# Recognition of a Strand and Helix Surface on a DUF2283 Domain

The target is a bacterial DUF2283 domain-containing protein, one of the many families named before their function was known. Its partner here is a 94-residue minibinder. Every structure and every effect on binding described below is computed, and none has been tested at the bench.

Target sequence: MHSHDPKLIDSTRLACFSAVGDGMHVELAAEADGEVLVSFREDEALGLQVVLHGRSQDVVLSLADLKRAISLAESEVHRESFYD

Starting binder sequence: GEAEIVFEFEIPAEKFDEFFRLLRERYKDMLRRLKSEEAKKALKEAMKRRRYDIHLGGTVRISIPASEEALKRYAGELEEIIGEVIREILERLQ

A model of the two together, with the target as the first chain:
Amino acid sequence: MHSHDPKLIDSTRLACFSAVGDGMHVELAAEADGEVLVSFREDEALGLQVVLHGRSQDVVLSLADLKRAISLAESEVHRESFYD
Amino acid sequence: GEAEIVFEFEIPAEKFDEFFRLLRERYKDMLRRLKSEEAKKALKEAMKRRRYDIHLGGTVRISIPASEEALKRYAGELEEIIGEVIREILERLQ
């Protein structure tokens, strides 16, 4: 059954944005179809969290892309009111 | 409805972190360059709701949403000042 073959991600993009009432978020998405692969957010109790979105198909992406997402998240995702 | 000011430019991917750090450092300078207190307030509100889209080819798109009224009154000044600071950062990163 080939519907369970891994999805190979050739190119990604990052988005960093503010969610109303929920602080800053970072999303790592597949460039080709916009599918969000990994998200980052801050939890009041647990700090910076990564969300590995549930799916039926394994996803394969470059380590460099993931590292950039983590770095951006550590830099930009926090409940600090720097711009208040 | 809501509107946005958009800045789109290129930076090497390995310099994304430095770019955003420098942008944060220059925030007080952006406030100082704005001529009116209303424009300063509009920048503060807009920056809390900002969006960055970053492509691995090095294209960065910054979207700064604000109320339509604030943008109608201050979009020119905001675009000019934020754009100037972005260009200065890009020159420093070269």

The site on the target combines an exposed strand, Thr12 to Ser18, with a helix running from Asp65 past Arg79 to Tyr83. Its surface is mixed: Leu72, Phe82 and Tyr83 offer hydrophobic or aromatic contact, Glu76, Glu80 and Asp84 carry negative charge, and Arg13, Arg68 and Arg79 carry positive charge. The binder lays its strand 2 along the target's strand, pairing through Tyr52 and Ile54, while its helices 1 and 2 cover the target's helix. This starting design is the first template.

## 1. L56S

Binder residue 56 lies in the loop after strand 2, where Leu56 packs against the target's Thr12. The substitution puts a small polar residue there. Should L56S be adopted, the target is predicted to be held far more tightly, and the variant becomes the template. Ser56 pairs with Thr12 backbone to backbone, and its side chain hydrogen-bonds to the Thr12 backbone, with further hydrogen bonds to Thr12 and Asp65. A small polar side chain probably suits these polar neighbors better than a greasy one.

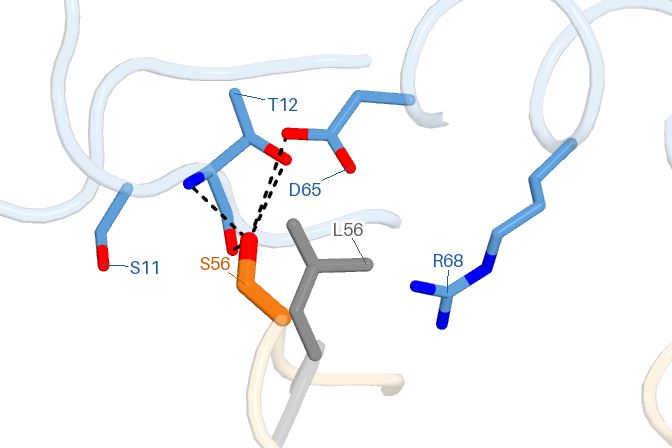
L56S in close-up, with the old side chain gray, the new one orange and target residues Ser11, Thr12, Asp65 and Arg68 blue. In every panel, a dashed line is a polar contact in that particular model; the text follows the consensus of the predictions, so the two can differ.

## 2. R24H

Arg24, on helix 1, forms a salt bridge with the target's Glu76 and packs against Ser75 and Phe82. The R24H variant is predicted to bind the target about as well as the template, which therefore stays unchanged, with Arg24 in place. His24 hydrogen-bonds to Glu76 and Tyr83 and packs against both, as well as Phe82. These contacts plausibly make up for the lost salt bridge.

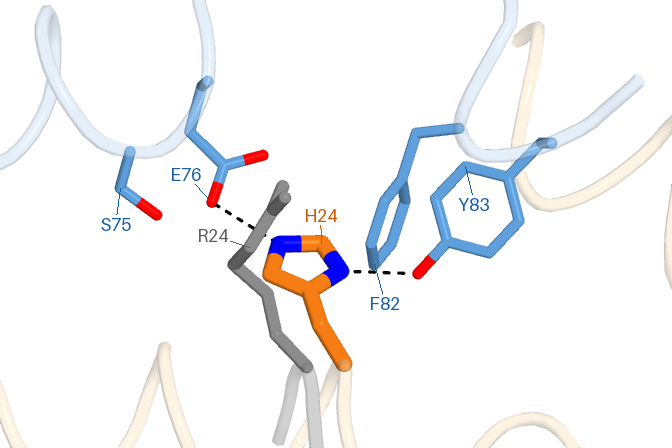
R24H in close-up, with target residues Ser75, Glu76, Phe82 and Tyr83.

## 3. R50Q

Arg50 sits in the loop before strand 2, packing against the target's Met24 and Tyr83 and forming a salt bridge with Glu76. R50Q yields a binder that, compared with the template, is predicted to grip the target more firmly; it is carried forward. Gln50 gives up those contacts, and its backbone hydrogen-bonds to Arg79. Nearby, binder residues Lys28 and Leu31 now pack against Phe82 and Tyr83. One possible reason is that a neutral side chain sits more easily than a positive one near Arg79.

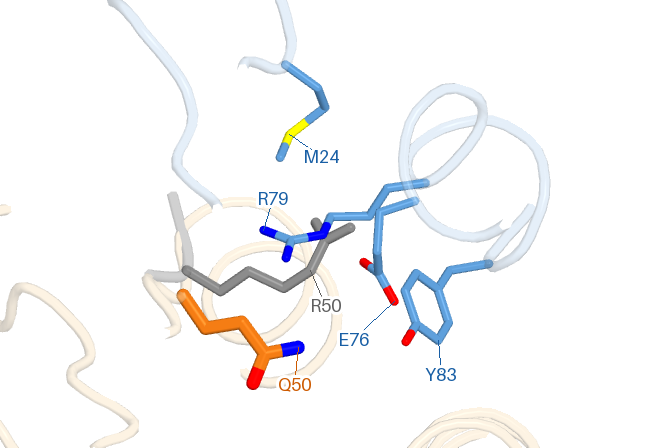
R50Q in close-up, with target residues Met24, Glu76, Arg79 and Tyr83.

## 4. D17Q

Asp17, on helix 1, hydrogen-bonds to the target's Ser71. The substitution keeps a polar side chain but removes its charge. D17Q: a far worse binder, by prediction, so Asp17 is retained. Gln17 only grazes Ser71 and Ser75, and the neighboring Arg24 loses its hydrogen bond to Ser75. The longer, uncharged side chain seems a poor replacement for the compact acid.

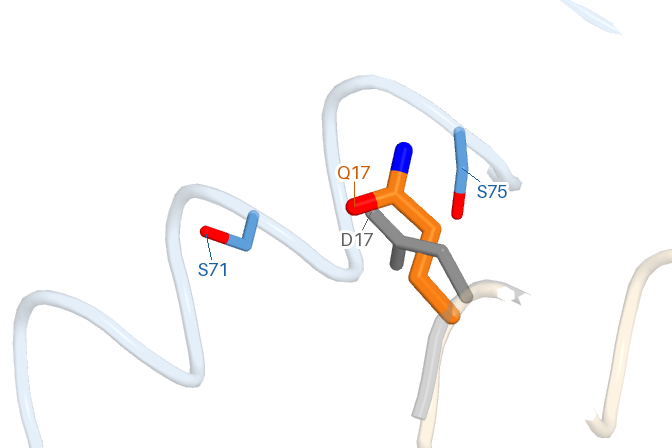
D17Q in close-up, the old binder laid onto the new pose, with target residues Ser71 and Ser75.

## 5. R49Y

Arg49, on helix 2, has only marginal contact with the target's Ser18, Val20 and Arg79. Should R49Y be adopted, the target is expected to be held far more weakly; the template stands. The modeled variant does not settle into a trustworthy arrangement, so no new contacts can be read from it, and the reason for the loss stays open.

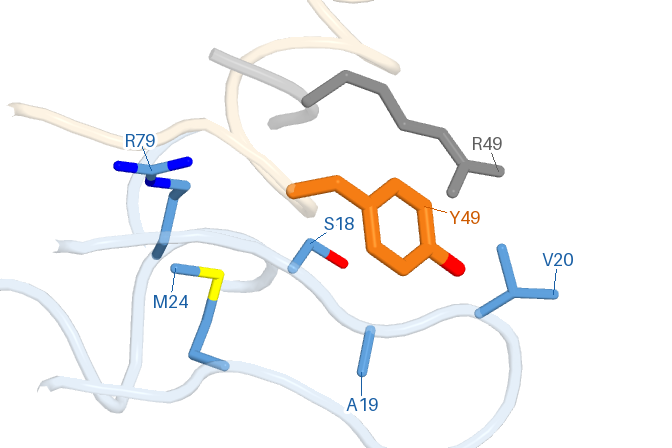
R49Y in close-up, the variant laid onto the earlier design's pose, with target residues Ser18, Ala19, Val20, Met24 and Arg79.

## 6. K72E

Lys72 is on helix 3, with no lasting contact to the target. The K72E variant is predicted to bind the target worse, and it is not kept. Glu72 makes no lasting contact either. Elsewhere, Ala13 gains packing on Arg68 and Arg49 a salt bridge with Glu80, while Phe16 loses its packing on Leu72 and Lys28 its packing on Phe82. The contacts do not show how a change so far from the target causes this.

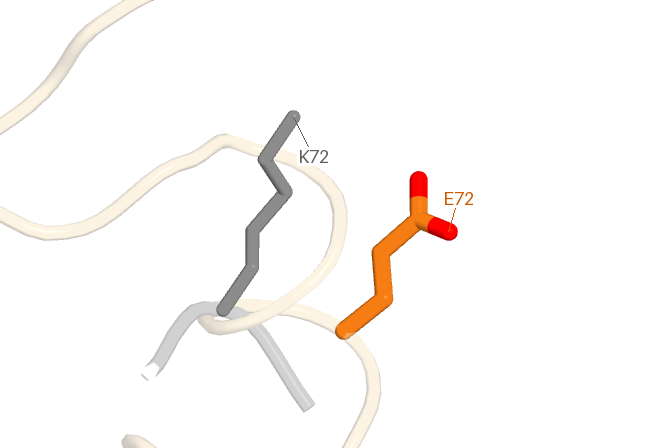
K72E in close-up, the old binder laid onto the new pose, with no target residue near enough to be drawn.

## 7. K44Y

Lys44, on helix 2, lies at the edge of the interface, just reaching the target's Tyr83. K44Y yields a binder that, compared with the template, is predicted to grip the target far less firmly, and Lys44 stays. Tyr44 does pack against Tyr83, yet Phe16, Arg24 and Lys28 each lose a contact on helix 1. The loss of a positive charge close to Asp84 may also count against it.

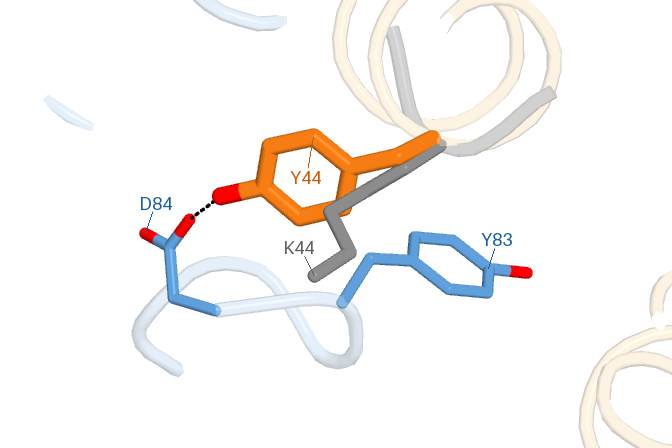
K44Y in close-up, the old binder laid onto the new pose, with target residues Tyr83 and Asp84.

## 8. K44M

The same lysine, still only brushing Tyr83, is now replaced by an uncharged, flexible side chain. K44M: a much worse binder, as modeled, and the template is again unchanged. Met44 meets Tyr83 as lightly as Lys44 did, so the contacts themselves explain little. What the two substitutions at this position share is the loss of positive charge, which is the likelier cause.

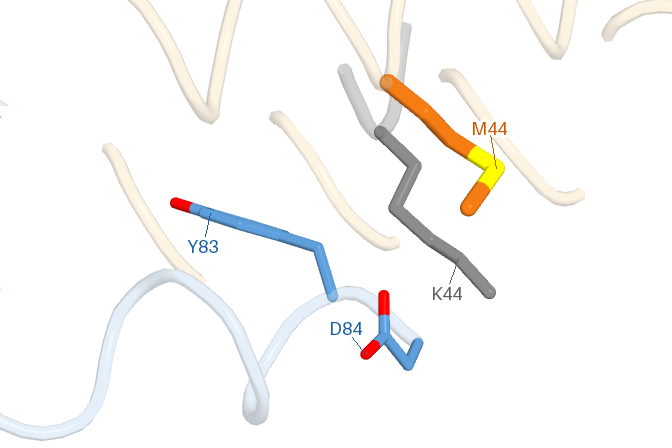
K44M in close-up, with target residues Tyr83 and Asp84.

## 9. R51D

Arg51, on strand 2, packs against the target's Phe17 although it lies near the like-charged Arg13. Should R51D be adopted, the target is predicted to be held far more weakly, so Arg51 remains. Asp51 has no lasting contact with the target, and the binder takes up a different pose. Opposite charge near Arg13 evidently does not rescue the variant; the short acid's failure to cover Phe17 may be part of the reason.

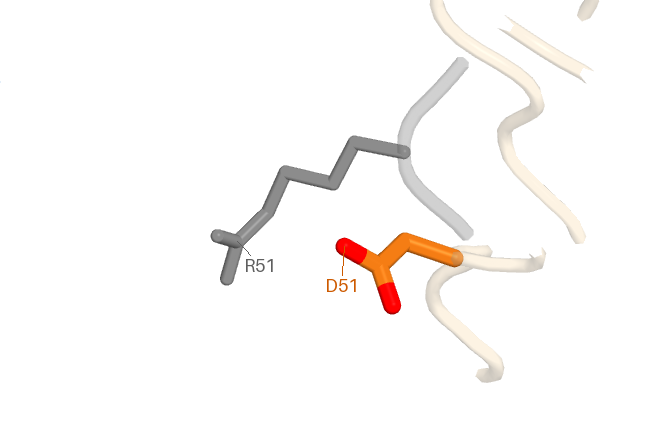
R51D in close-up, the old binder laid onto the new pose, with no target residue near enough to be drawn.

## 10. Y52M

Tyr52, at the center of strand 2, pairs with the target's Cys16 through its backbone and packs against Cys16, Leu72 and Glu76. The Y52M variant is predicted to bind the target far worse, and it is set aside. Met52 keeps the backbone pairing but none of the packing. The broad aromatic ring thus appears to matter beyond the strand pairing.

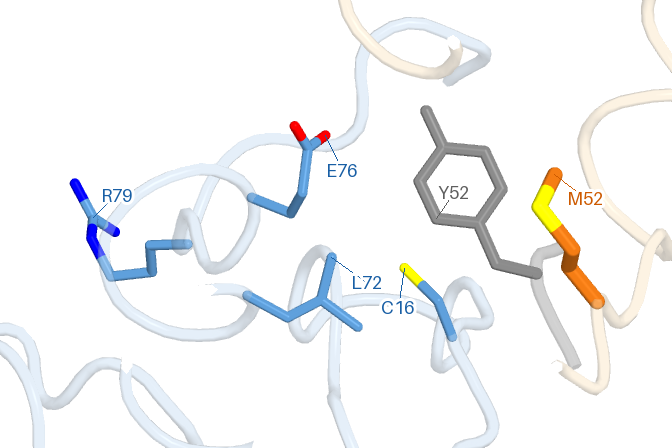
Y52M in close-up, with target residues Cys16, Leu72, Glu76 and Arg79.

## 11. F16Q, R24H, R61I and S67R

Four substitutions come together. On helix 1, Phe16 packs against the target's Arg68 and Leu72, and Arg24 binds Ser75 and Glu76 and packs on Phe82. Arg61, on strand 3, and Ser67, in a loop, have no lasting contact. The combination yields a binder that, compared with the template, is predicted to grip the target more firmly, and all four are carried forward. Gln16 packs on Arg68 and hydrogen-bonds to its backbone; His24 hydrogen-bonds to Glu76 and Tyr83. Ile61 and Arg67 remain out of contact. Polar contact may suit this stretch of the target's helix, but the gain cannot be credited to any one change.

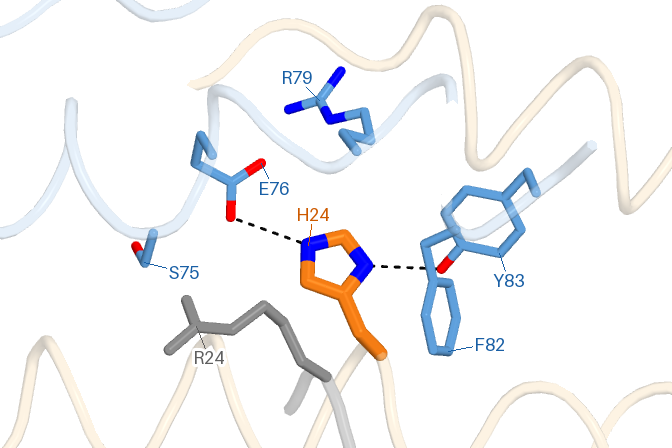
R24H, one of the four substitutions, in close-up with target residues Ser75, Glu76, Arg79, Phe82 and Tyr83.

## 12. H24W

His24 now hydrogen-bonds to the target's Glu76 and Tyr83 and packs against both, and against Phe82. H24W: a far worse binder, by prediction, and His24 stays. Trp24 packs on Arg79 and Tyr83 but makes neither hydrogen bond. Phe20 loses Leu72, and Tyr27 loses Tyr83. The larger ring probably crowds out its neighbors.

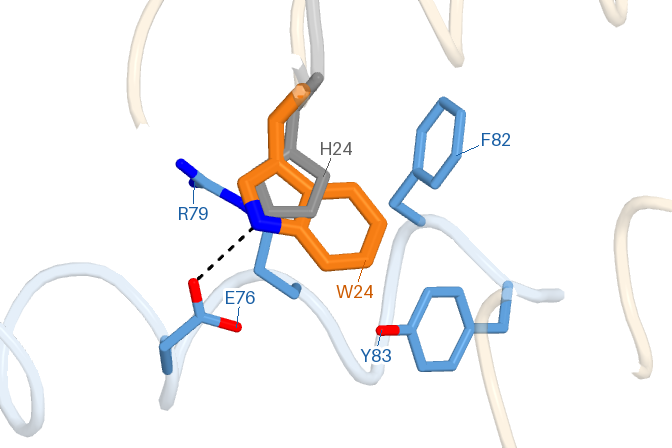
H24W in close-up, with target residues Glu76, Arg79, Phe82 and Tyr83.

## 13. Q16W, Q50I, R51W and Y52S

Gln16 contacts the target's Arg68, the Gln50 backbone hydrogen-bonds to Arg79, Arg51 packs on Phe17, and Tyr52 joins Cys16, Leu72, Glu76 and Arg79. Should all four substitutions be adopted, the target is predicted to be held far more weakly; none is kept. The model gives no dependable placement, so the new contacts are unknown. Losing Tyr52 may contribute, but nothing here separates the four effects.

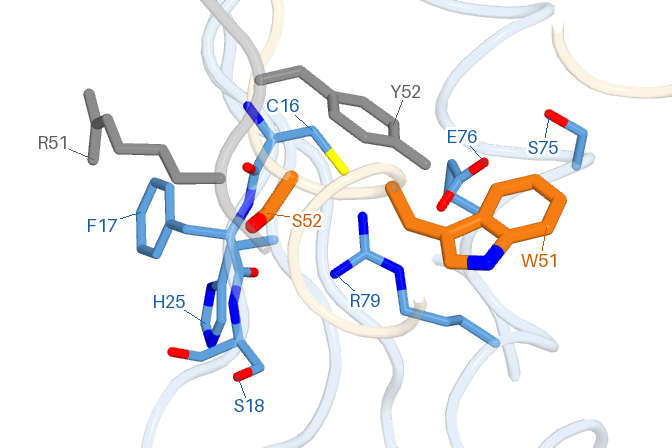
Y52S and R51W in close-up, the variant laid onto the earlier design's pose, with target residues including Cys16, Phe17, Glu76 and Arg79.

## 14. K48R

Lys48, on helix 2, packs against the target's Tyr83, forms a salt bridge with Asp84 and hydrogen-bonds to Arg79 through its backbone. The K48R variant is predicted to bind the target about as well, and the template keeps Lys48. Arg48 retains the backbone bond and the packing, but its salt bridge moves to Glu80. Preserved positive charge among acidic neighbors plausibly explains the near balance.

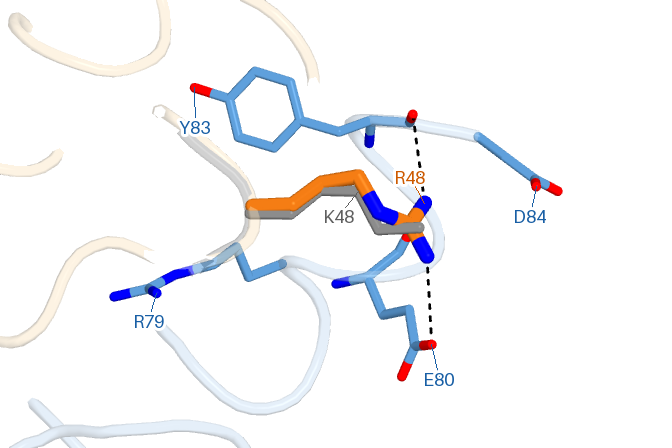
K48R in close-up, with target residues Arg79, Glu80, Tyr83 and Asp84.

## 15. K44R

Lys44 now packs against the target's Tyr83. K44R yields a binder that, compared with the template, is predicted to grip the target about as firmly, so Lys44 is left in place. Arg44 packs on Tyr83 in the same way, and Ser56 gains a hydrogen bond to Ser11. Unlike Tyr or Met, Arg keeps the positive charge, which likely accounts for the tolerance.

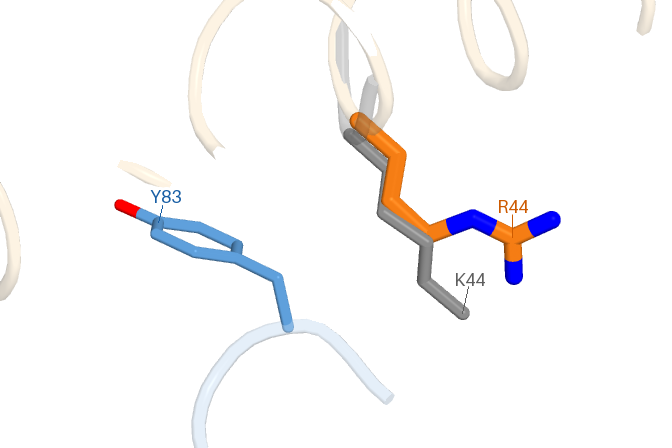
K44R in close-up, with target residue Tyr83.

## 16. Y27W, M47L, R51V and S56Y

Tyr27 and Met47 both pack on the target's Tyr83, Arg51 packs on Phe17, and Ser56 hydrogen-bonds to Thr12. Y27W, M47L, R51V and S56Y together: a far worse binder, as predicted, and none is adopted. No reliable arrangement emerges from the model, so new contacts cannot be described. A bulky Tyr56 may fit poorly where a small serine sat, but the blame cannot be divided.

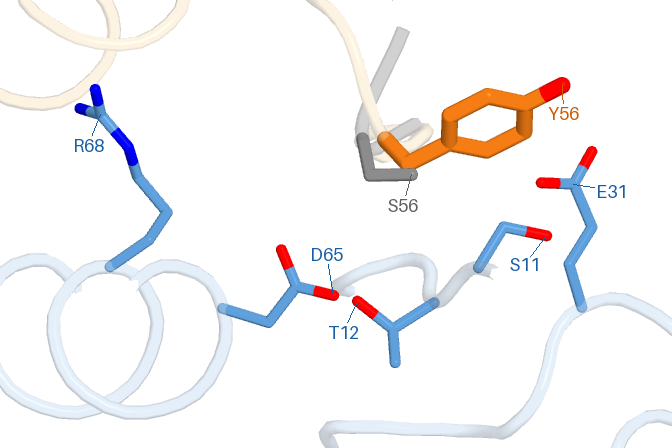
S56Y in close-up, with target residues Ser11, Thr12, Glu31, Asp65 and Arg68.

## The final binder

The best design is the template set by the four joint substitutions, which also carries L56S and R50Q. It is predicted to bind far better than the starting design.

Final binder sequence: GEAEIVFEFEIPAEKQDEFFRLLHERYKDMLRRLKSEEAKKALKEAMKRQRYDIHSGGTVIISIPAREEALKRYAGELEEIIGEVIREILERLQ

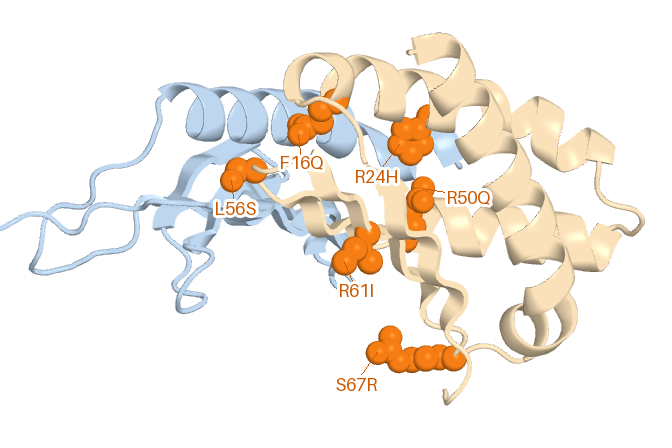
The whole final complex, with the target pale blue, the binder pale orange and the side chains that differ from the start shown as orange spheres.

## What this target wants from a binder

The predictions favor a binder strand paired with the target's Thr12 to Cys16, with a broad aromatic at position 52 over Cys16, Leu72 and Glu76. At position 56, beside Thr12, they favor a small polar residue over leucine. Arg51 is best kept over Phe17, since aspartate there fares far worse.

Against the target's helix, Asp17 is favored for Ser71. Position 24 accepts arginine or histidine facing Glu76, but not tryptophan. Positions 44 and 48, near Tyr83 and Asp84, accept lysine or arginine; at 44, losing the charge is costly. Glutamine is preferred to arginine at 50, and arginine to tyrosine at 49. Gln16 looks compatible with Arg68, though its own contribution is unresolved.

What to avoid, on these predictions, is trading a well-placed polar or charged group for bulk, or assuming that residues away from the interface are free to change: K72E weakens predicted binding without touching the target.